The target is DhaS, the dihydroxyacetone kinase transcriptional activator from Bacillota.

Target sequence: MSSSQITKKVLGDALKELMRSKPLNKISIQNIVDECGLNRQTFYYHFHDIYDLLGWIYEKEAVEKIAQYKSYKHWTEGFYHVFKYIEDNKSFCMNTLNSLGREHLDNYLYSVTYDLVLGVVYELSNNMKVKEEHKKFIANFYTLAFIGLIIQWMKNGMKEDPKIIIEDLSELIEGNFIKALQKYENEDDSQ

Starting nanobody, numbered sequentially along the chain: QVQLVETGGGLVQPGGSLKLSCAASGSTRGINIMGWYRQAPGKQRELVATMGLYGYTYSEDSVKGRFTISRDNAKNTVYLQMNSLKPEDTAVYYCNAEKSFGGIESYWGQGTQVTVSS

All structures and effects on binding here are a model's predictions, not measurements.

## Positions 50, 55 and 100

Q: Are Thr50 to Val and Gly55 to Arg in the binder's CDR2, with Ser100 to Phe in CDR3, bad news for binding?

A: Yes, predicted binding suffers. Neither this mutant nor the starting nanobody docks convincingly, so contacts cannot say why. The start remains the template, the design on which the next mutant is built.

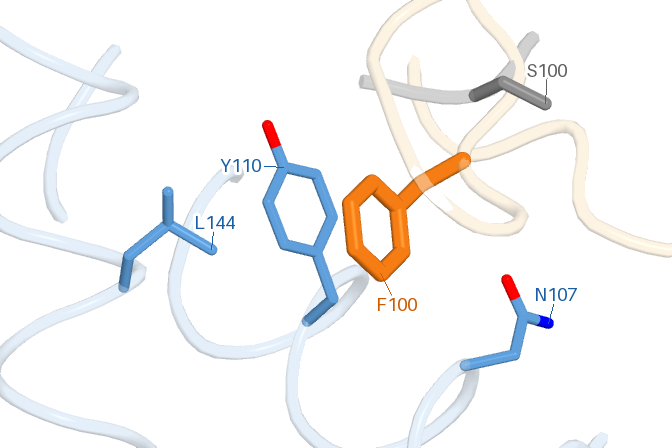
Ser100 to Phe near target Asn107, Tyr110 and Leu144, with the old side chain gray, the new one orange and target residues blue. Only one of the repeated predictions is pictured each time, with dashes for its possible hydrogen bonds; the discussion ignores those that don't recur across predictions.

## Position 53

Q: Should Leu53 to His in CDR2 be avoided?

A: Yes, modelled binding drops, and the template stays. Histidine is more polar than leucine, but without a reliable pose the loss is unexplained.

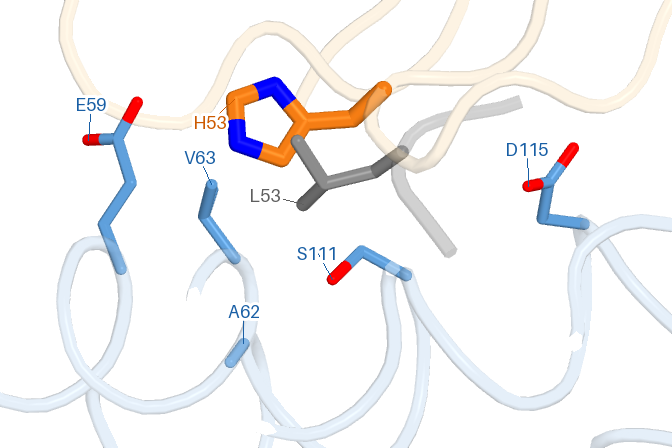
Leu53 to His near target Glu59, Val63, Ser111 and Asp115.

## Positions 33 and 102

Q: Would Ile33 to Phe in CDR1 and Gly102 to Phe in CDR3 be an upgrade?

A: No, a predicted downgrade. The two added rings bring no settled docking arrangement to interpret, and neither is kept.

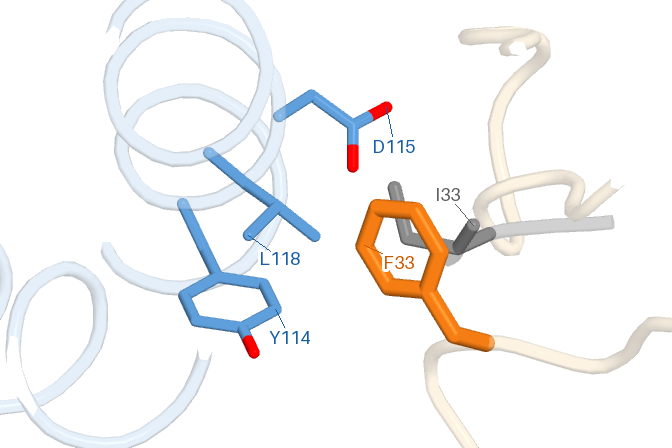
Ile33 to Phe near target Tyr114, Asp115 and Leu118.

## Position 103

Q: What's the likely effect of Gly103 to Asp in CDR3?

A: Likely a loss in binding, so glycine stays. Aspartate adds charge and restricts the backbone, but the pose is too uncertain to implicate either change.

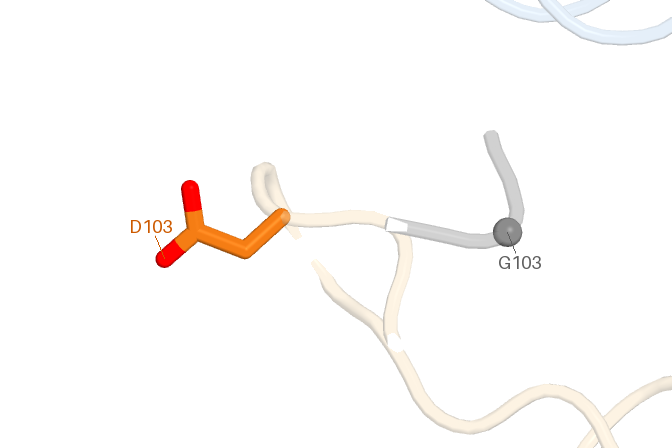
Gly103 to Asp, with the old binder laid onto the new pose and no target residue close enough to draw.

## Positions 32, 33 and 102

Q: Do Asn32 to Ile and Ile33 to Ser in CDR1, with Gly102 to Ala in CDR3, spell trouble?

A: Yes, computed binding suffers. There is still no dependable interface to explain it, and the template is unchanged.

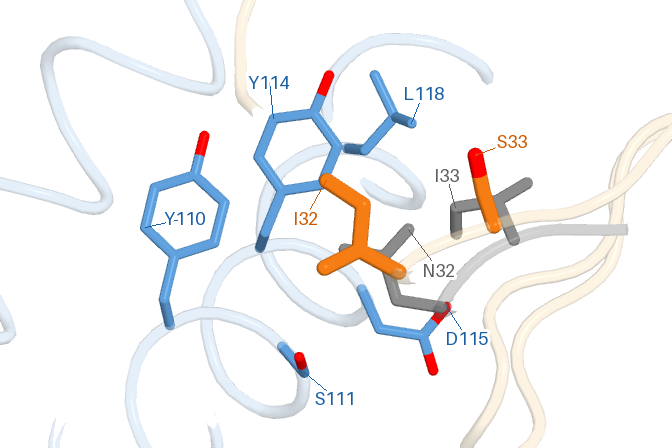
Asn32 to Ile and Ile33 to Ser near target Tyr110, Ser111 and Tyr114.

## Positions 30, 54 and 56

Q: Should Gly30 to Asn in CDR1, with Tyr54 to Leu and Tyr56 to Asn in CDR2, be avoided?

A: No, they boost predicted binding, and this mutant becomes the template. A well-defined pose appears. Binder Leu54 nestles against target Ile66, Ala67, Val112, Asp115 and Leu116, a mostly nonpolar patch suited to leucine. Its backbone and binder Asn56 both hydrogen-bond to Asp115, while binder Asn30 rests on target Asn107. The three substitutions share the credit.

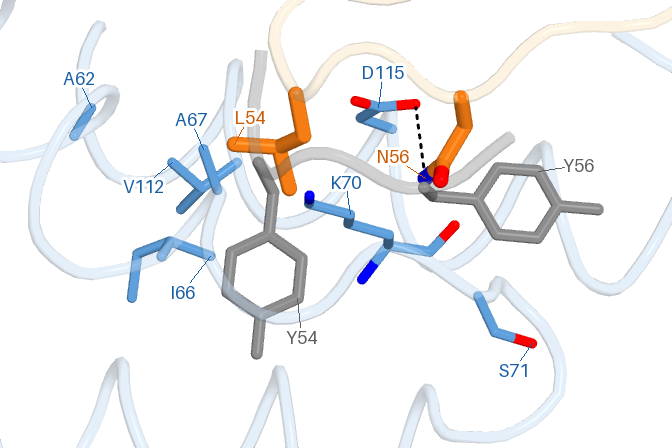
Tyr54 to Leu and Tyr56 to Asn near target Ile66, Ala67, Val112 and Asp115.

## Positions 29, 53 and 54

Q: Suppose Arg29 to Tyr in CDR1 joins Leu53 to Phe and Leu54 to Phe in CDR2. Is that an upgrade?

A: No, a large predicted downgrade, and the template stays. The pose becomes unreliable. Tyrosine cannot replace binder Arg29's salt bridges to target Asp52 and Glu59, and the phenyl rings may unsettle the CDR2 stretch that holds target Asp115. The causes cannot be separated.

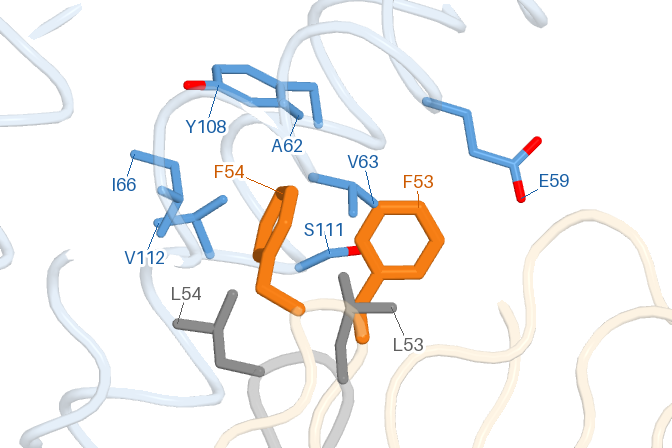
Leu53 to Phe and Leu54 to Phe near target Val63, Ile66 and Val112.

## Positions 53 and 101

Q: What's the likely effect of Leu53 to Ser in CDR2 and Phe101 to Tyr in CDR3?

A: Likely a gain in binding, and both enter the template. Binder Ser53 keeps the backbone bond to target Asp115 and adds a hydrogen bond to target Ser111. Where Phe101 only grazed the target, Tyr101 lies against its Asp106, Tyr110 and Leu144. Either could help, despite binder Ile33 losing touch with target Tyr114.

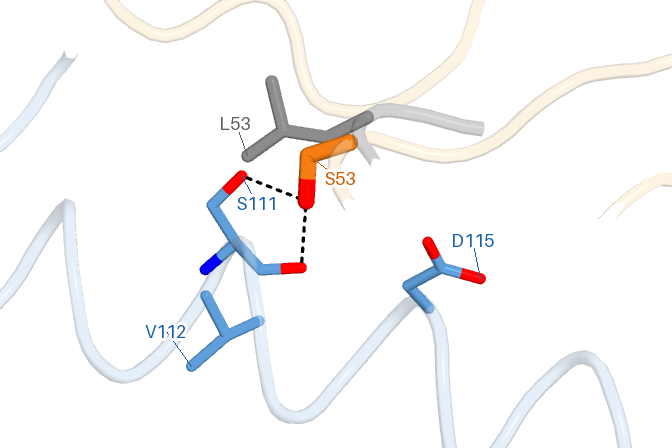
Leu53 to Ser near target Ser111, Val112 and Asp115.

## Positions 50, 53 and 100

Q: Are Thr50 to Ile and Ser53 to Val in CDR2, with Ser100 to Asp in CDR3, bad news?

A: No, good news: modelled binding rises, making this the template. Binder Ile50 packs against target Tyr122, which threonine hardly reached. Val53 trades serine's side-chain hydrogen bond for contact with target Val63, Ser111 and Val112, and binder Ile33 settles on target Tyr114 and Leu118. This nonpolar packing may outweigh Asp100's looser contact with target Tyr110.

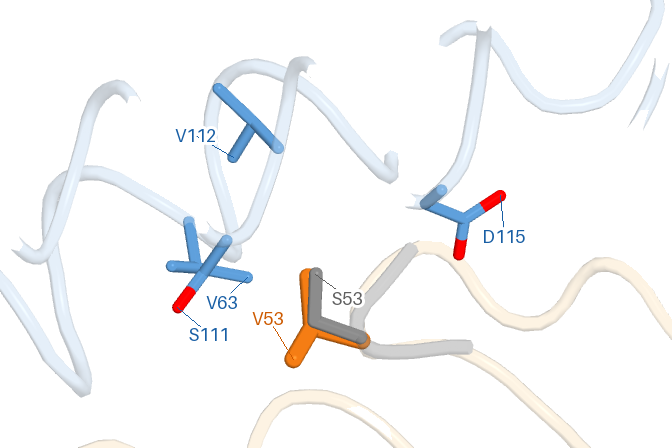
Ser53 to Val near target Val63, Ser111, Val112 and Asp115.

## Positions 32 and 50

Q: Should Asn32 to Thr in CDR1 and Ile50 to Thr in CDR2 be avoided?

A: Yes, predicted binding drops sharply, and both are discarded. No trustworthy pose remains. In the template, binder Asn32 touches target Tyr110 and hydrogen-bonds to Ser111, while Ile50 covers target Tyr122. Earlier templates dock with Thr50, which casts suspicion on position 32 without proving it responsible.

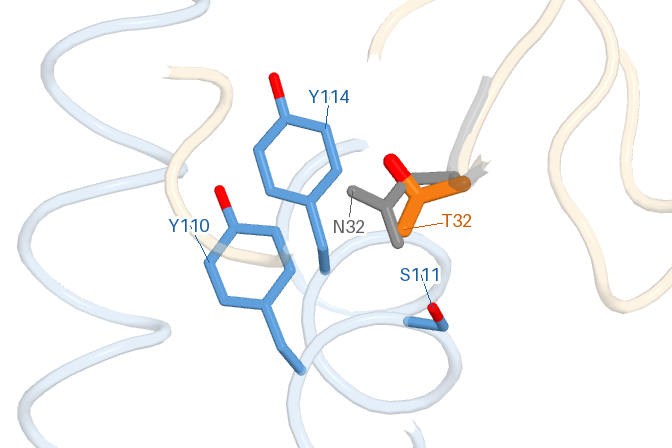
Asn32 to Thr, laid onto the earlier design's pose, near target Tyr110, Ser111 and Tyr114.

## Position 100

Q: Would swapping Asp100 to Gly in CDR3 be an upgrade?

A: Yes, a predicted upgrade, and it joins the template. Both residues only brush the target, but their neighbors' contacts shift. Binder Tyr101 exchanges a backbone bond to target Asn107 for a hydrogen bond to the backbone of target Asp106, and binder Gly102's backbone gains one to target Asn140. Glycine's flexibility may let the loop seat better.

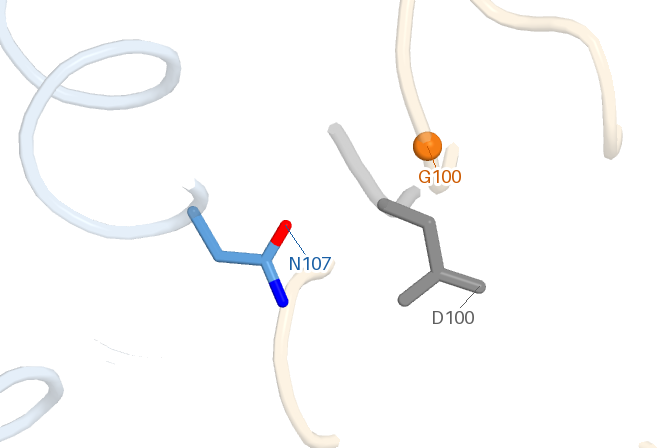
Asp100 to Gly near target Asn107.

## Positions 30, 56 and 58

Q: What's the likely effect of Asn30 to Leu in CDR1, with Asn56 to Asp and Tyr58 to Arg in CDR2?

A: Likely no real change in binding, so the template stays. Binder Leu30 extends its contact from target Asn107 to Glu59 and Tyr108, and Arg58 forms a salt bridge with target Asp115 while still touching Tyr122. However, binder Asp56 replaces a hydrogen bond to Asp115 with a like charge, and CDR3 loses its bonds to target Asp106 and Asn140. Gains and losses plausibly cancel.

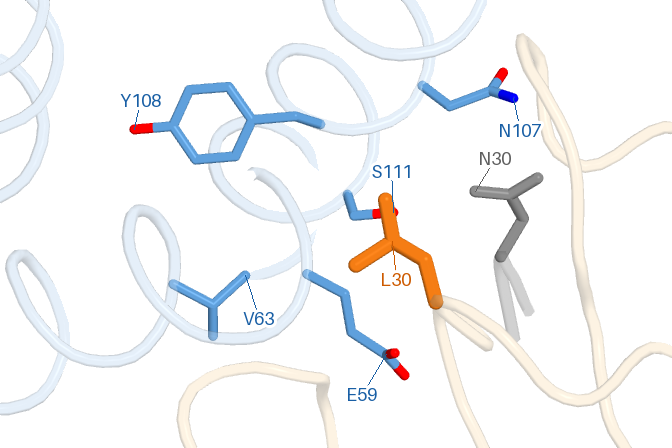
Asn30 to Leu near target Glu59, Asn107 and Tyr108.

## Positions 56, 100 and 101

Q: Are Asn56 to Asp in CDR2, with Gly100 to Ser and Tyr101 to Phe in CDR3, bad news?

A: Yes, computed binding suffers badly, and none is kept. Binder Asp56 hydrogen-bonds to target Tyr72 but sits beside negative Asp115, now without Arg58 to compensate. Ser100 leans on target Tyr110. Phe101, lacking the hydroxyl, loses the bond to target Asp106 and the packing on Tyr110 and Leu144. Repulsion and lost anchoring may both contribute.

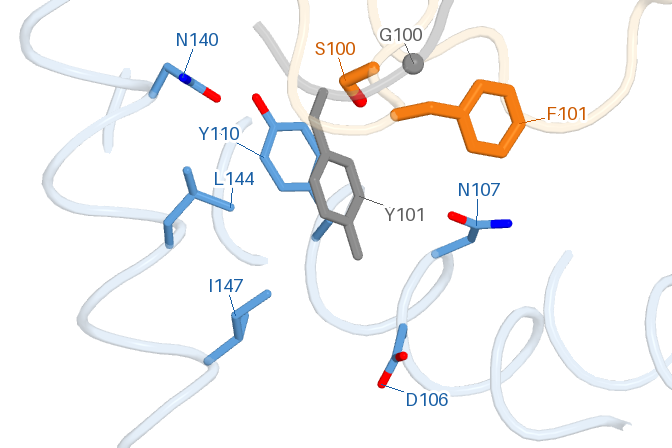
Tyr101 to Phe and Gly100 to Ser near target Asp106, Tyr110 and Leu144.

## Positions 98 and 101

Q: Should Glu98 to Phe and Tyr101 to Trp in CDR3 be avoided?

A: Yes, modelled binding drops, and the template holds. Binder Phe98 reaches target Tyr114 but gives up the salt bridge to target Lys136. Trp101 spreads onto target Asn107 and Ile147, yet the hydrogen bond to Asp106 disappears, as do binder Gly102's bonds to target Tyr110 and Asn140. Extra packing apparently cannot repay these polar losses.

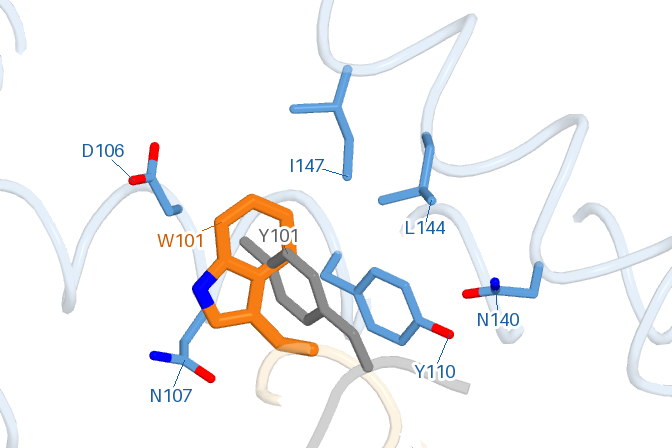
Tyr101 to Trp near target Asp106, Tyr110, Leu144 and Ile147.

## Position 53

Q: Suppose Val53 to Tyr is swapped into CDR2. Is that an upgrade?

A: No, the prediction is more of a wash, and valine stays. Tyrosine preserves the contacts with target Ser111, Val112 and Asp115 and adds Ala62, so a ring can fit here. Elsewhere, binder Asn30 gains a hydrogen bond to target Ser111, while binder Tyr101 loses its bond to Asp106 and framework Leu47 leaves target Tyr122.

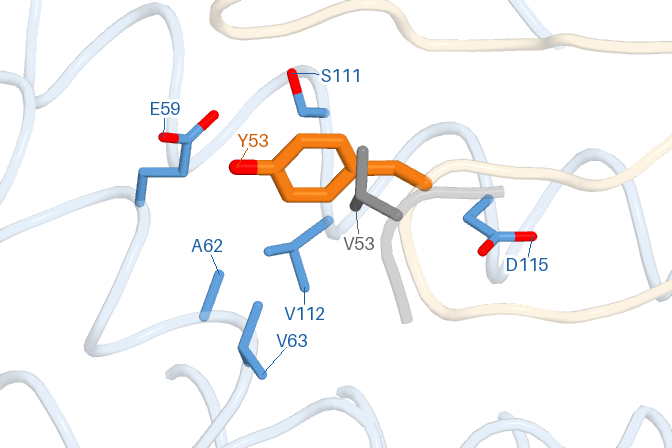
Val53 to Tyr near target Ala62, Ser111, Val112 and Asp115.

## Position 56

Q: What's the likely effect of Asn56 to Tyr in CDR2?

A: Likely a loss in binding, so asparagine stays. The longer tyrosine hydrogen-bonds to target Glu123 and the backbone of Gly119 but abandons Asp115. This lone substitution suggests that a compact partner for Asp115 is worth more than those new contacts.

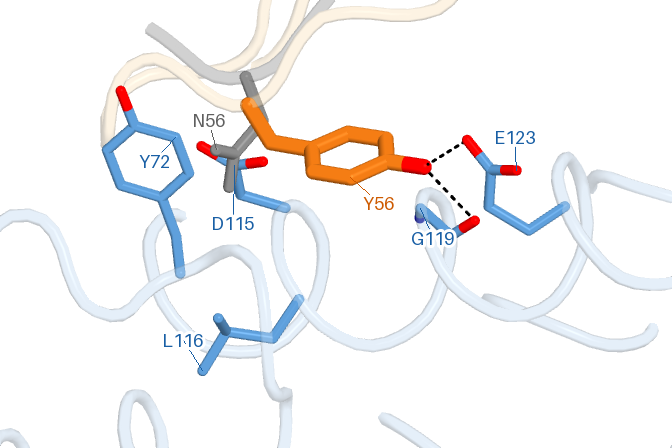
Asn56 to Tyr near target Asp115, Gly119 and Glu123.

## Positions 100 and 102

Q: Do Gly100 to Pro and Gly102 to Pro in CDR3 spell trouble?

A: Yes, predicted binding falls steeply, and the glycines stay. Binder Pro100 gains packing on target Tyr110, but Pro102 loses glycine's backbone bonds to target Tyr110 and Asn140. Binder Tyr101 also releases target Asp106. Proline is rigid and has no backbone NH, so the pair probably disrupts the loop's fit.

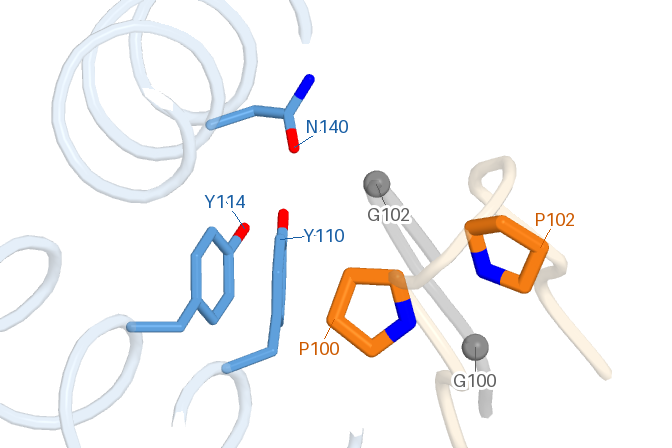
Gly100 to Pro and Gly102 to Pro near target Tyr110, Tyr114 and Asn140.

## Positions 29, 30 and 102

Q: Should Arg29 to Asp and Asn30 to Asp in CDR1, with Gly102 to Trp in CDR3, be avoided?

A: Yes, computed binding drops heavily, and the template stands. Binder Asp29 forfeits the salt bridges to target Asp52 and Glu59, Asp30 leaves target Asn107, and Trp102 merely skims target Tyr110 and Asn140 where glycine hydrogen-bonded. Negative charge facing an acidic patch and bulk in CDR3 are both plausible causes.

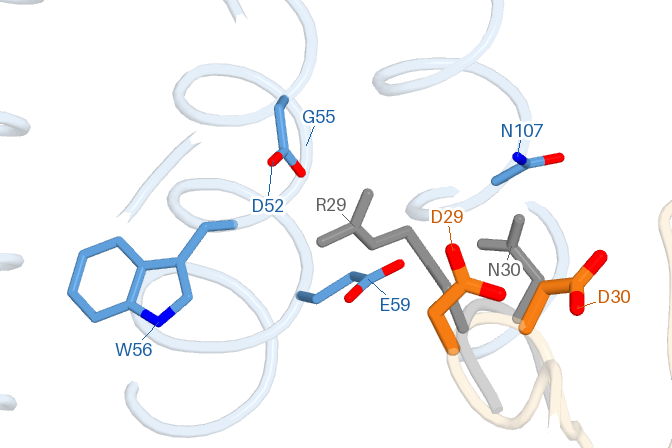
Arg29 to Asp and Asn30 to Asp near target Asp52, Glu59 and Asn107.

## What the target wants

The best design is the template completed by Asp100 to Gly, predicted to bind far better than the start and with a well-defined interface. It carries the substituted residues Asn30, Ile50, Val53, Leu54, Asn56, Gly100 and Tyr101.

Final sequence: QVQLVETGGGLVQPGGSLKLSCAASGSTRNINIMGWYRQAPGKQRELVAIMGVLGNTYSEDSVKGRFTISRDNAKNTVYLQMNSLKPEDTAVYYCNAEKGYGGIESYWGQGTQVTVSS

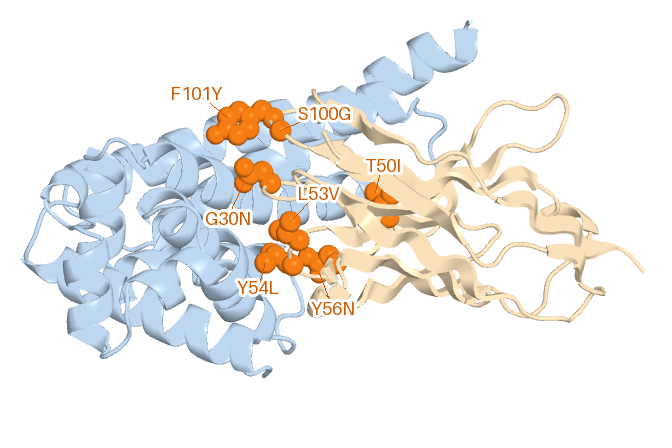
The final complex, with the target pale blue, the binder pale orange and side chains that differ from the start as orange spheres.

The predictions favor a CDR2 that surrounds target Asp115 with hydrogen bonds, from the backbone at binder positions 53 and 54 and a small neutral amide at 56. Nonpolar packing supports this: binder Leu54 by target Ile66, Ala67, Val112 and Leu116, Ile33 on target Tyr114 and Leu118, and Ile50 and Tyr58 on target Tyr122. Position 53 accepts valine or tyrosine.

They also favor complementary charges, with binder Arg29 facing target Asp52 and Glu59, and binder Glu98 facing target Lys136. Binder Asn32 fits against target Tyr110 and Ser111. In CDR3, the preference is for flexible glycines at 100 and 102 flanking Tyr101, whose ring meets target Tyr110 and Leu144 and whose hydroxyl can reach the Asp106 backbone.

The predictions disfavor tyrosine or an uncompensated acid at binder position 56, acids at 29 and 30, prolines around Tyr101, and bulk at 102. Apart from tyrosine at 56, these warnings come from combined substitutions, so each alone is less certain.